Antibody Fv design against a Rap1a immunity protein domain

The chemical problem at this site is one of mixed character. Helices and loops place hydrophobic side chains, acids, bases and exposed backbone groups close together, so an antibody has to cover the nonpolar patches while satisfying the polar groups it buries. The target is a Rap1a immunity protein domain-containing protein from Pseudomonadota, possibly just one domain of it. Every structure and binding effect described here is inferred by computation, and none is an experimental observation.

Target sequence: MKLFLAFILAALIFSNNAYSQRAGIAGGAGANSCSDYLTHRQVQEHQQLELAYVSWIMGFLTGYNMMSSLPQLNSIPEYSAVISYLDRFCRDNSLLTVSDATTCMIGDLGGYRPAKCKLN

Starting Fv: VH: EVQLQQSGAELVKPGASVKLSCTASGFSLTDYGMHWVKQRPEQGLEWIGRIYAGLNVIRYDPKFQGKATITADTSSNSAYLQVSSLTSEDTAVYYCARDIEHDFAMEYWGQGTSVTVSS VL: DIQMTQTTSSLSASLGDRVTISCRASQDIHDQLNWYQQKPDGTVKLLIYYADDLQSGVPSRFSGSGSGTDYSLTISNLEQEDVATYFCQQDLFVPYTFGGGTKLEIK

Predicted complex (target, then binder):
């Protein structure tokens, strides 16, 4: 009984750590699907929702520069350019997420370019 | 079909400026990066810079900052390279090249524009 | 700046040969390495990107390999149309520098 409980606790601790790292990668507006993003572009309160997406992306780009030894971004795109980029990306990739779009945006801005951004 | 048509050869005097054009067909400049590459006679390739018009991003080799100016006009689907304060070292063929979507490998190249700086 | 070194500036080989062109970066470039072919008429063509990805329309006799700082372009079964100058390029850090080139000739 006591040894069995110790194994269960250790397994839960390890599982939680793995899940926490993966869950911490995709949060907030960036976890939203491109389908949801496109829907939110058309609702009455679209300006507030757009600001949430753009702010999330700007924060992610800032974090990339602060925490990365990879190529630095030398500029942050303007609000309207981010929205235009998301509109184009999400129309062509409705099953992907805003986080996926941002990863590809980093490459287009001059940052690291993962092979997964080679989209059909 | 993707094509990059560059402007014709230039014969210019030292101290002047020249503006080279690169007109794209078969794709939109807002969706890809456009690079400029210099090649002096009998020499290798030298990267000048890149513009991604869709995000208004321009990057230069620091050696060309102030010497080269890269712009784009999305309405005419054209990119431009201006080279100022010309010297004999600017005599070269200048290429424009479109990269792969979301990558920087230069997939399609223009035919090159020859610039000759002579007194 | 990342220096890209192609130590062999000129190479002669026979039709049907297998040739290898080397390229070394002054630091790790994380496979962000491209190979270009420039024909004698000045025409430039992408052959390989991301170290070993073959560009669409390029014959399968071309292949890329390497990692870190050391990369290679291999041409198997050399053909007359392969007479050209070959350039490596890193595209990880600005400026996206080219190697000095390797001129390939047929004996």
């Amino acid at each position: 009984m006591k040894l069995f409980l110790a194994f269960i606790l250790a397994a839960l601790i390890f599982s939680n750590n793995a899940y926490s790292q993966r869950a911490g990668i995709a949060g907030g507006a960036g976890a939203n699907s491109c389908s949801d993003y496109l829907t939110h572009r058309q609702v009455q309160e679209h300006q507030q929702l757009e600001l949430a997406y753009v702010s999330w992306i700007m924060g992610f780009l800032t974090g990339y520069n602060m925490m990365s030894s990879l190529p630095q971004l030398n500029s942050i795109p303007e609000y309207s350019a981010v929205i235009s980029y998301l509109d184009r990306f999400c129309r062509d990739n409705s099953l992907l997420t805003v986080s996926d779009a941002t990863t590809c945006m980093i490459g287009d801005l001059g940052g690291y370019r993962p092979a997964k951004c080679k989209l059909n | 079909e993707v094509q990059l048509q560059q402007s014709g050869a230039e014969l210019v005097k030292p101290g002047a400026s020249v503006k080279l054009s690169c007109t794209a067909s078969g794709f939109s400049l807002t969706d890809y990066g456009m690079h400029w590459v210099k090649q002096r006679p009998e020499q290798g390739l030298e990267w000048i810079g890149r513009i991604y018009a869709g995000l208004n991003v321009i990057r230069y080799d620091p050696k060309f900052q102030g010497k080269a100016t890269i712009t784009a006009d999305t309405s005419s689907n054209s990119a431009y390279l201006q080279v100022s304060s010309l010297t004999s070292e600017d005599t070269a063929v200048y290429y424009c090249a479109r990269d792969i979507e979301h990558d920087f490998a230069m997939e399609y190249w223009g035919q090159g524009t020859s610039v000759t700086v002579s007194s | 700046d990342i220096q890209m070194t192609q130590t062999t500036s000129s190479l002669s080989a026979s039709l049907g040969d297998r040739v290898t062109i080397s390229c070394r970066a002054s630091q790790d470039i994380h496979d962000q390495l491209n190979w270009y072919q420039q024909k004698p008429d000045g025409t430039v063509k992408l052959l390989i990107y991301y170290a070993d990805d073959l560009q669409s329309g390029v014959p399968s006799r071309f292949s890329g390999s390497g990692s870190g700082t050391d990369y290679s372009l291999t041409i198997s079964n050399l053909e007359q149309e392969d007479v050209a100058t070959y350039f490596c390029q890193q595209d990880l850090f600005v400026p996206y520098t080219f190697g000095g080139g390797t001129k390939l000739e047929i004996k």

Heavy-chain residues carry the prefix H:, light-chain residues L:, and target residues no prefix. Numbering runs sequentially along each chain rather than following an antibody scheme. Each round modifies the incumbent, the best design so far, and is compared with it.

Round 1. Alanine goes in place of H:Gly54, histidine in place of H:Leu55, proline in place of H:Arg59 and glutamine in place of H:Phe104. In CDR-H2, the glycine grazes Ala81 and Arg88, the leucine nestles among Pro77, Tyr85, Met105 and Leu109, and the arginine rests on Asn74. The CDR-H3 phenylalanine covers Gly107, Gly110 and Arg113. The variant is predicted to bind far worse. It yields no reliable bound structure, so blame cannot be assigned, although making two hydrophobic contacts polar is a plausible cost.

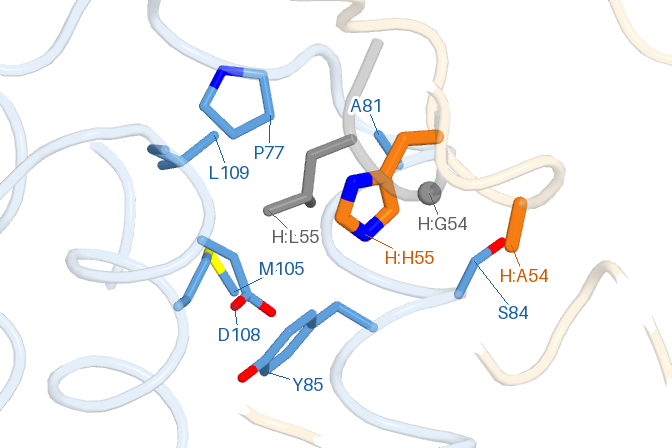
Histidine in place of H:Leu55 and alanine in place of H:Gly54 near Pro77, Ala81, Tyr85, Met105 and Leu109, with old side chains gray, new ones orange and target residues blue. Throughout, dashed lines are the polar contacts of just the one model drawn; the text goes by what most predictions agree on, which may be fewer bonds.

Round 2. Tyrosine in place of H:Phe104 adds a hydroxyl to the ring lying over Gly107, Gly110 and Arg113. This is computed to be unfavorable. The ring keeps its contacts and gains hydrogen bonds to the backbone of both glycines, while L:Asp53 forms a salt bridge with Lys118. These gains do not explain the result; perhaps the new bonds fail to repay the cost of stripping water from the hydroxyl.

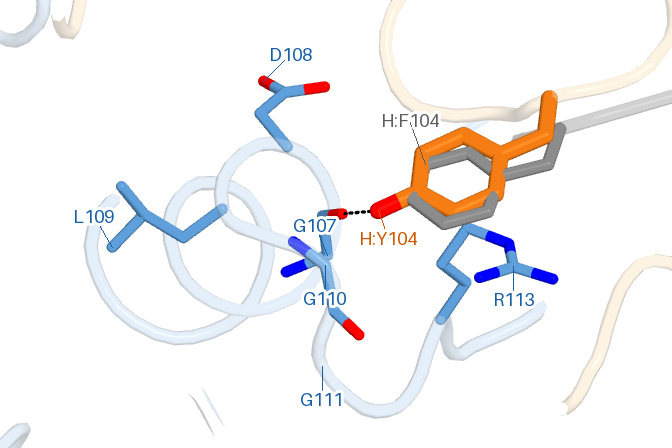
Tyrosine in place of H:Phe104, with Gly107, Gly110 and Arg113.

Round 3. Arginine goes in place of L:Gln32, a CDR-L1 residue that only brushes Tyr112 and Arg113. The substitution is predicted to destabilize the complex. The new positive charge sits close to Arg113, which loses its contact with H:Phe104 and both its salt bridge and backbone hydrogen bond with L:Asp91. In this setting, repulsion probably dislodges a well-held target side chain.

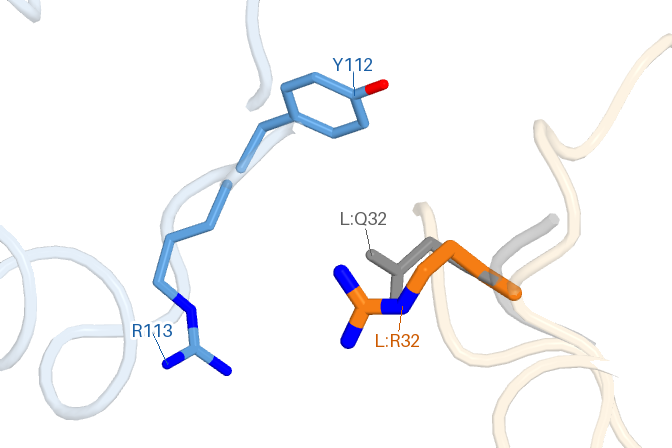
Arginine in place of L:Gln32, with Tyr112 and Arg113.

Round 4. This variant has methionine in place of H:Leu55, glutamine in place of H:Arg59, tryptophan in place of H:Phe104 and aspartate in place of L:Leu92. The old residues touch, respectively, the hydrophobic patch around Tyr85, Asn74, the stretch from Gly107 to Arg113, and Pro71. Much worse binding is predicted. Methionine retains the patch, tryptophan hydrogen-bonds to the Gly107 backbone, and Arg88 gains heavy-chain contacts. However, glutamine lets go of Asn74, aspartate leaves Pro71, and L:Asp91 loses its backbone hydrogen bond to Arg113. Those losses may dominate, but no single substitution is isolated.

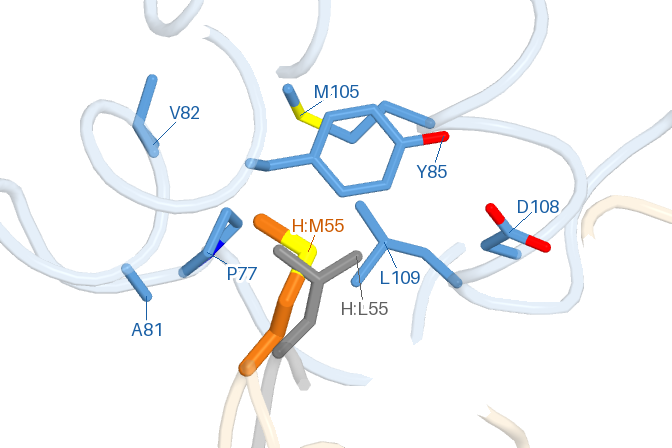
Methionine in place of H:Leu55, with Pro77, Ala81, Tyr85, Met105 and Leu109.

Round 5. Glycine goes in place of H:Asn56, a CDR-H2 residue with no lasting target contact. The change is predicted to stabilize the complex, and the variant becomes the incumbent. Glycine itself only skims Ser75. Elsewhere, H:Asp31 leans on Arg88, L:Gln32 hydrogen-bonds to the Arg113 backbone and L:Tyr50 meets Ala115, while the salt bridge between H:Asp103 and Arg113 disappears. The benefit looks indirect: glycine tolerates unusual backbone angles and may let the loop seat more comfortably.

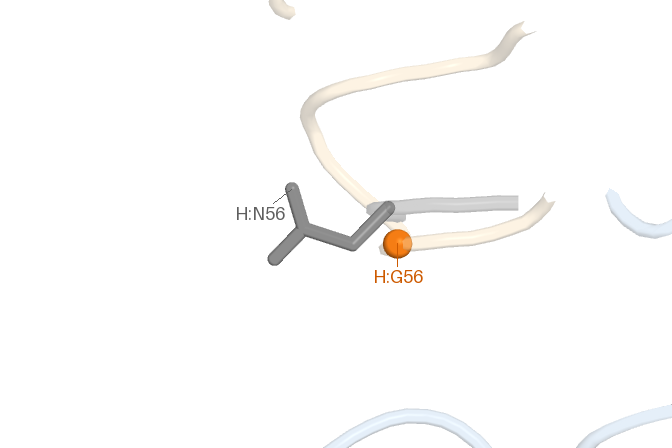
Glycine in place of H:Asn56, with no target residue near enough to draw.

Round 6. The substitutions are glutamine in place of H:Gly54, valine in place of H:Leu55, threonine in place of H:Arg59 and isoleucine in place of H:Glu101. In the incumbent, the glycine grazes Ala81, the leucine fills its patch and also reaches Asp108, and the arginine hydrogen-bonds to Asn74 and the Gln72 backbone. The glutamate pairs with Arg88 but lies near the like-charged Asp92. Together the changes are computed to be highly unfavorable. Valine holds only Ala81 and Leu109, threonine has no stable partner, and glutamine and isoleucine make glancing contacts. H:Val57 also leaves Leu109. Much of the CDR-H2 grip is gone, which likely explains the result.

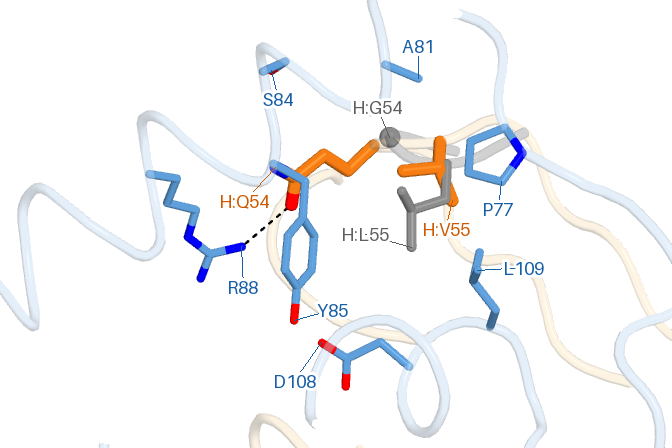
Valine in place of H:Leu55 and glutamine in place of H:Gly54, with Pro77, Ala81, Tyr85, Arg88 and Leu109.

Round 7. Lysine goes in place of L:His30, which sits in CDR-L1 at the fringe of Tyr112. The variant is predicted to bind better and takes over as incumbent, keeping H:Gly56. Lysine now lies against Tyr112. Its long, flexible chain plausibly reaches an aromatic surface that histidine largely misses, while its charged tip can stay in water.

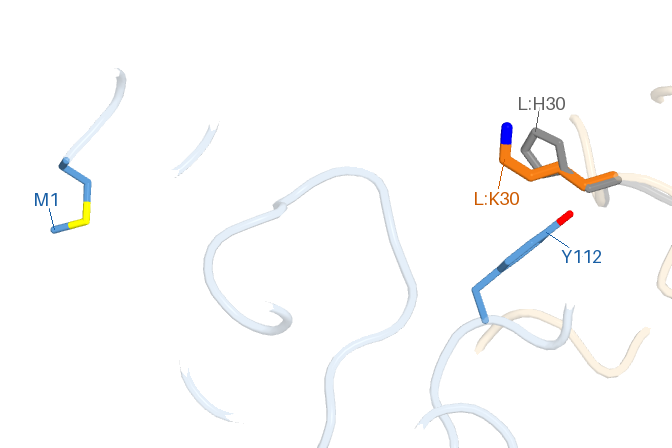
Lysine in place of L:His30, with Tyr112 and Met1.

Round 8. Glycine in place of H:His102 removes a CDR-H3 ring that contacts Phe89, Cys104 and Cys117. The histidine also hydrogen-bonds to Asp108 through both side chain and backbone. The prediction is a large destabilization. Only the backbone bond survives, and new salt bridges from H:Arg50 to Asp108 and from H:Asp103 to Arg113 do not compensate. Histidine apparently does two jobs here, filling a nonpolar recess and satisfying the acid beside it.

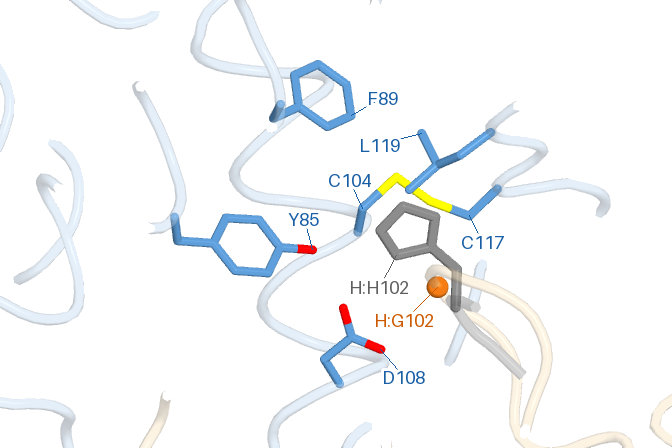
Glycine in place of H:His102, with Phe89, Cys104, Asp108 and Cys117.

Round 9. Serine goes in place of H:Val57, whose branched side chain rests on Leu109. Predicted binding is worse. Serine still touches Leu109 and hydrogen-bonds to its backbone, and H:Asp103 pairs with Arg113. The light chain, though, loses contacts with Tyr112, the Arg113 backbone and Ala115. A small polar group may support Leu109 less well and allow the Fv to shift.

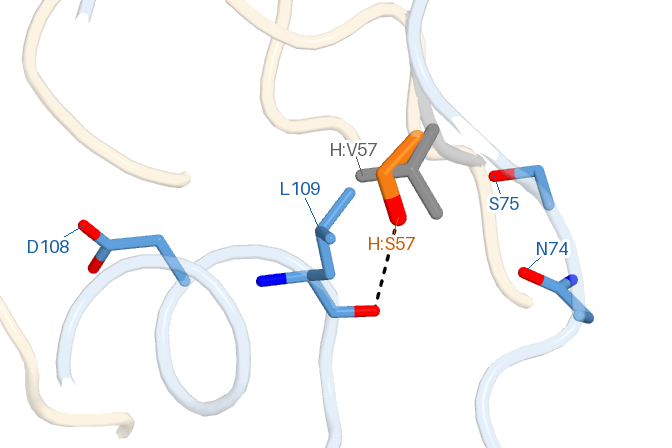
Serine in place of H:Val57, with Asn74, Ser75, Asp108 and Leu109.

Round 10. Valine in place of H:Leu55 is now tested alone, shortening the side chain that contacts Pro77, Tyr85, Met105, Asp108 and Leu109. It is computed to be strongly unfavorable. Valine keeps Pro77 and Leu109 and picks up Ala81, but falls short of Tyr85, Met105 and Asp108. Hydrophobicity alone seems insufficient, since the pocket also calls for reach. This substitution could account for much of the loss in round 6.

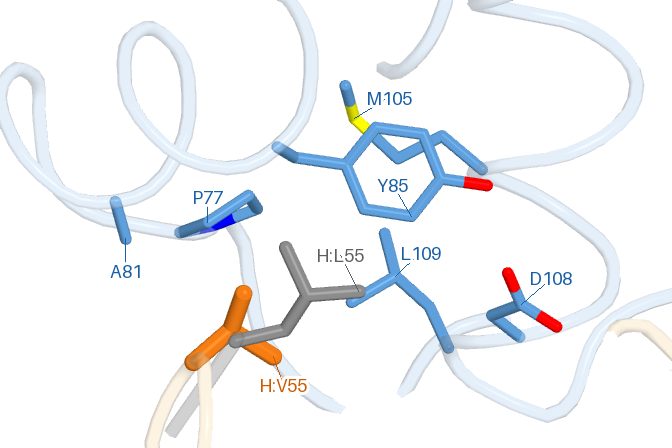
Valine in place of H:Leu55, with Pro77, Ala81, Tyr85, Met105 and Leu109.

Round 11. Tyrosine in place of H:Val57 brings a large ring to the contact with Leu109. The complex is predicted to be less stable. The ring extends to Gly110, and contacts with Arg113 and Lys118 appear elsewhere, but H:Arg59 loses its hydrogen bond to the Gln72 backbone. Tyrosine may crowd that neighbor. Taken with serine, this suggests that the position suits a compact, nonpolar side chain.

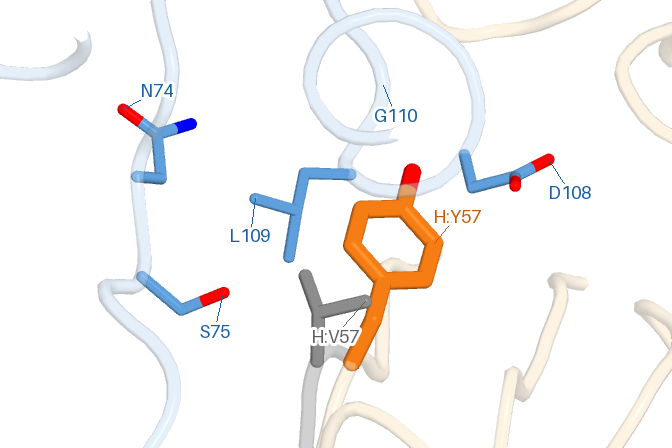
Tyrosine in place of H:Val57, with Asn74, Leu109 and Gly110.

Round 12. Histidine goes in place of H:Asp31, the CDR-H1 residue that lies against Arg88 and forms a salt bridge with it. Predicted binding is essentially unchanged, and the incumbent stays. Histidine keeps the contact and substitutes a hydrogen bond for the salt bridge, while H:Glu101 no longer sits close to Asp92. Either the ion pair is worth little more than a hydrogen bond, or reduced repulsion offsets its loss.

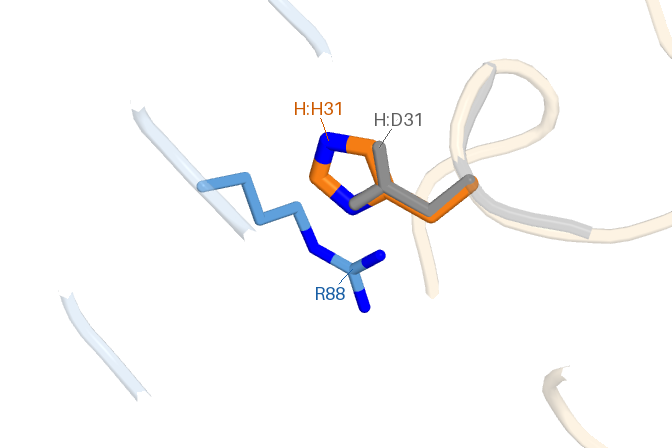
Histidine in place of H:Asp31, with Arg88.

Round 13. This round puts lysine in place of H:Asp31, proline in place of H:Arg50, glutamate in place of L:Asp53 and lysine in place of L:Leu92. The two aspartates pair with Arg88 and Lys118, respectively, the arginine hydrogen-bonds to the Asp108 backbone, and the leucine touches Pro71 and Tyr112. The set is predicted to destabilize the complex severely. No dependable bound arrangement emerges. A positive charge facing Arg88, a proline unable to donate a hydrogen bond and a charge on a nonpolar contact are all suspects, but they cannot be separated.

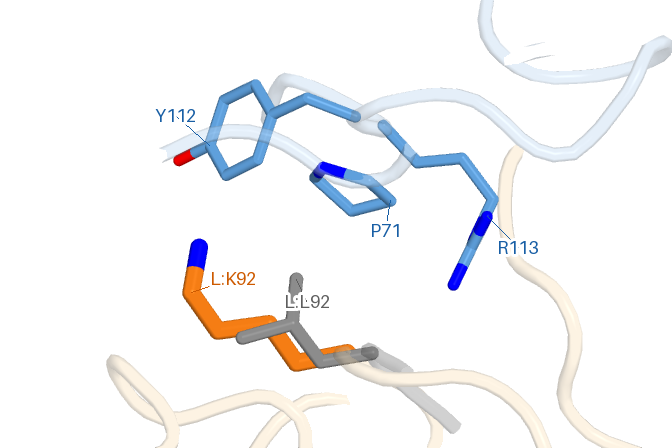
Lysine in place of L:Leu92, overlaid on the earlier design's pose, with Pro71, Tyr112 and Arg113.

Round 14. Glutamine goes in place of H:Glu101, glutamate in place of H:Asp103, arginine in place of L:Gln32 and methionine in place of L:Phe93. Beforehand, H:Glu101 pairs with Arg88 near Asp92, H:Asp103 only grazes Arg113, L:Gln32 hydrogen-bonds to the Arg113 backbone, and L:Phe93 rests on Pro71. The combination is computed to be favorable, and all four substitutions enter the new incumbent. H:Gln101 gives up the salt bridge but removes the repulsion from Asp92. The longer H:Glu103 pairs with Arg113, touches Lys116 and hydrogen-bonds to the Cys117 backbone. L:Arg32 bonds to the backbone of Arg113, Pro114 and Ala115, and L:Met93 spans Pro71 and Tyr112. CDR-H2 gains contacts, including a salt bridge from H:Arg50 to Asp108, while H:His102 and H:Phe104 shed some. L:Arg32 is still near the charge of Arg113, as in round 3, but H:Glu103 may now offset it. The credit belongs to the set as a whole.

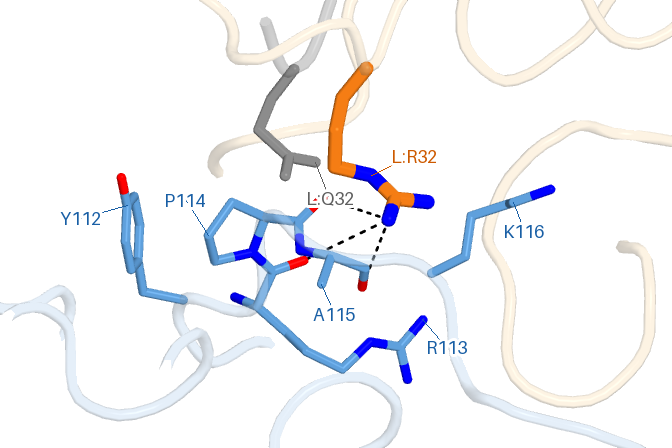
Arginine in place of L:Gln32, with Tyr112, Arg113, Pro114, Ala115 and Lys116.

Round 15. Glutamate goes in place of H:Leu55, still seated among Pro77, Tyr85, Met105, Asp108 and Leu109. The variant is predicted to bind much worse. No trustworthy complex is obtained, so its contacts are unknown. Burying a carboxylate among nonpolar groups, next to the negative Asp108, is the likely penalty.

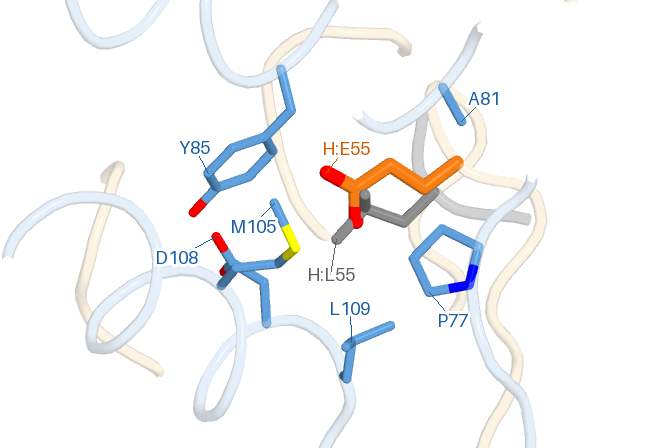
Glutamate in place of H:Leu55, overlaid on the earlier design's pose, with Pro77, Tyr85, Met105, Asp108 and Leu109.

The best design overall is the round 14 incumbent, which carries H:Gly56, H:Gln101, H:Glu103, L:Lys30, L:Arg32 and L:Met93. It is predicted to bind far better than the starting Fv, and its interface is modelled with confidence.

Final Fv: VH: EVQLQQSGAELVKPGASVKLSCTASGFSLTDYGMHWVKQRPEQGLEWIGRIYAGLGVIRYDPKFQGKATITADTSSNSAYLQVSSLTSEDTAVYYCARDIQHEFAMEYWGQGTSVTVSS VL: DIQMTQTTSSLSASLGDRVTISCRASQDIKDRLNWYQQKPDGTVKLLIYYADDLQSGVPSRFSGSGSGTDYSLTISNLEQEDVATYFCQQDLMVPYTFGGGTKLEIK

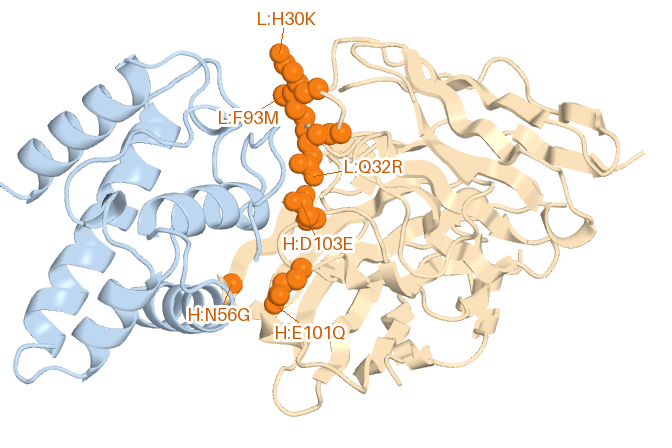
The whole final complex, with the target pale blue, the Fv pale orange and side chains that differ from the start shown as orange spheres.

Against this target, the predictions favor keeping two anchors: H:Leu55, long and nonpolar enough to reach Tyr85 and Met105, and H:His102, whose ring meets Phe89 and Cys117 while hydrogen-bonding to Asp108. Around them they favor compact valine at H:57, phenylalanine over tyrosine at H:104, and glycine at H:56. H:Arg50 and H:Arg59 supply polar contacts to Asp108 and nearby backbone, though neither is tested alone. Arg88 accepts either aspartate or histidine at H:31.

Along the loop from Tyr112 to Cys117, the predictions favor long side chains: lysine at L:30 and, as a group with neutral H:Gln101, H:Glu103 for Arg113, L:Arg32 for the backbone and L:Met93 for Pro71 and Tyr112. They disfavor shortening either anchor, placing an acid in the leucine pocket, and adding positive charge beside Arg113 without accompanying changes. Extra hydrogen bonds or salt bridges do not by themselves improve predicted binding, especially when they come at the expense of a snug nonpolar fit.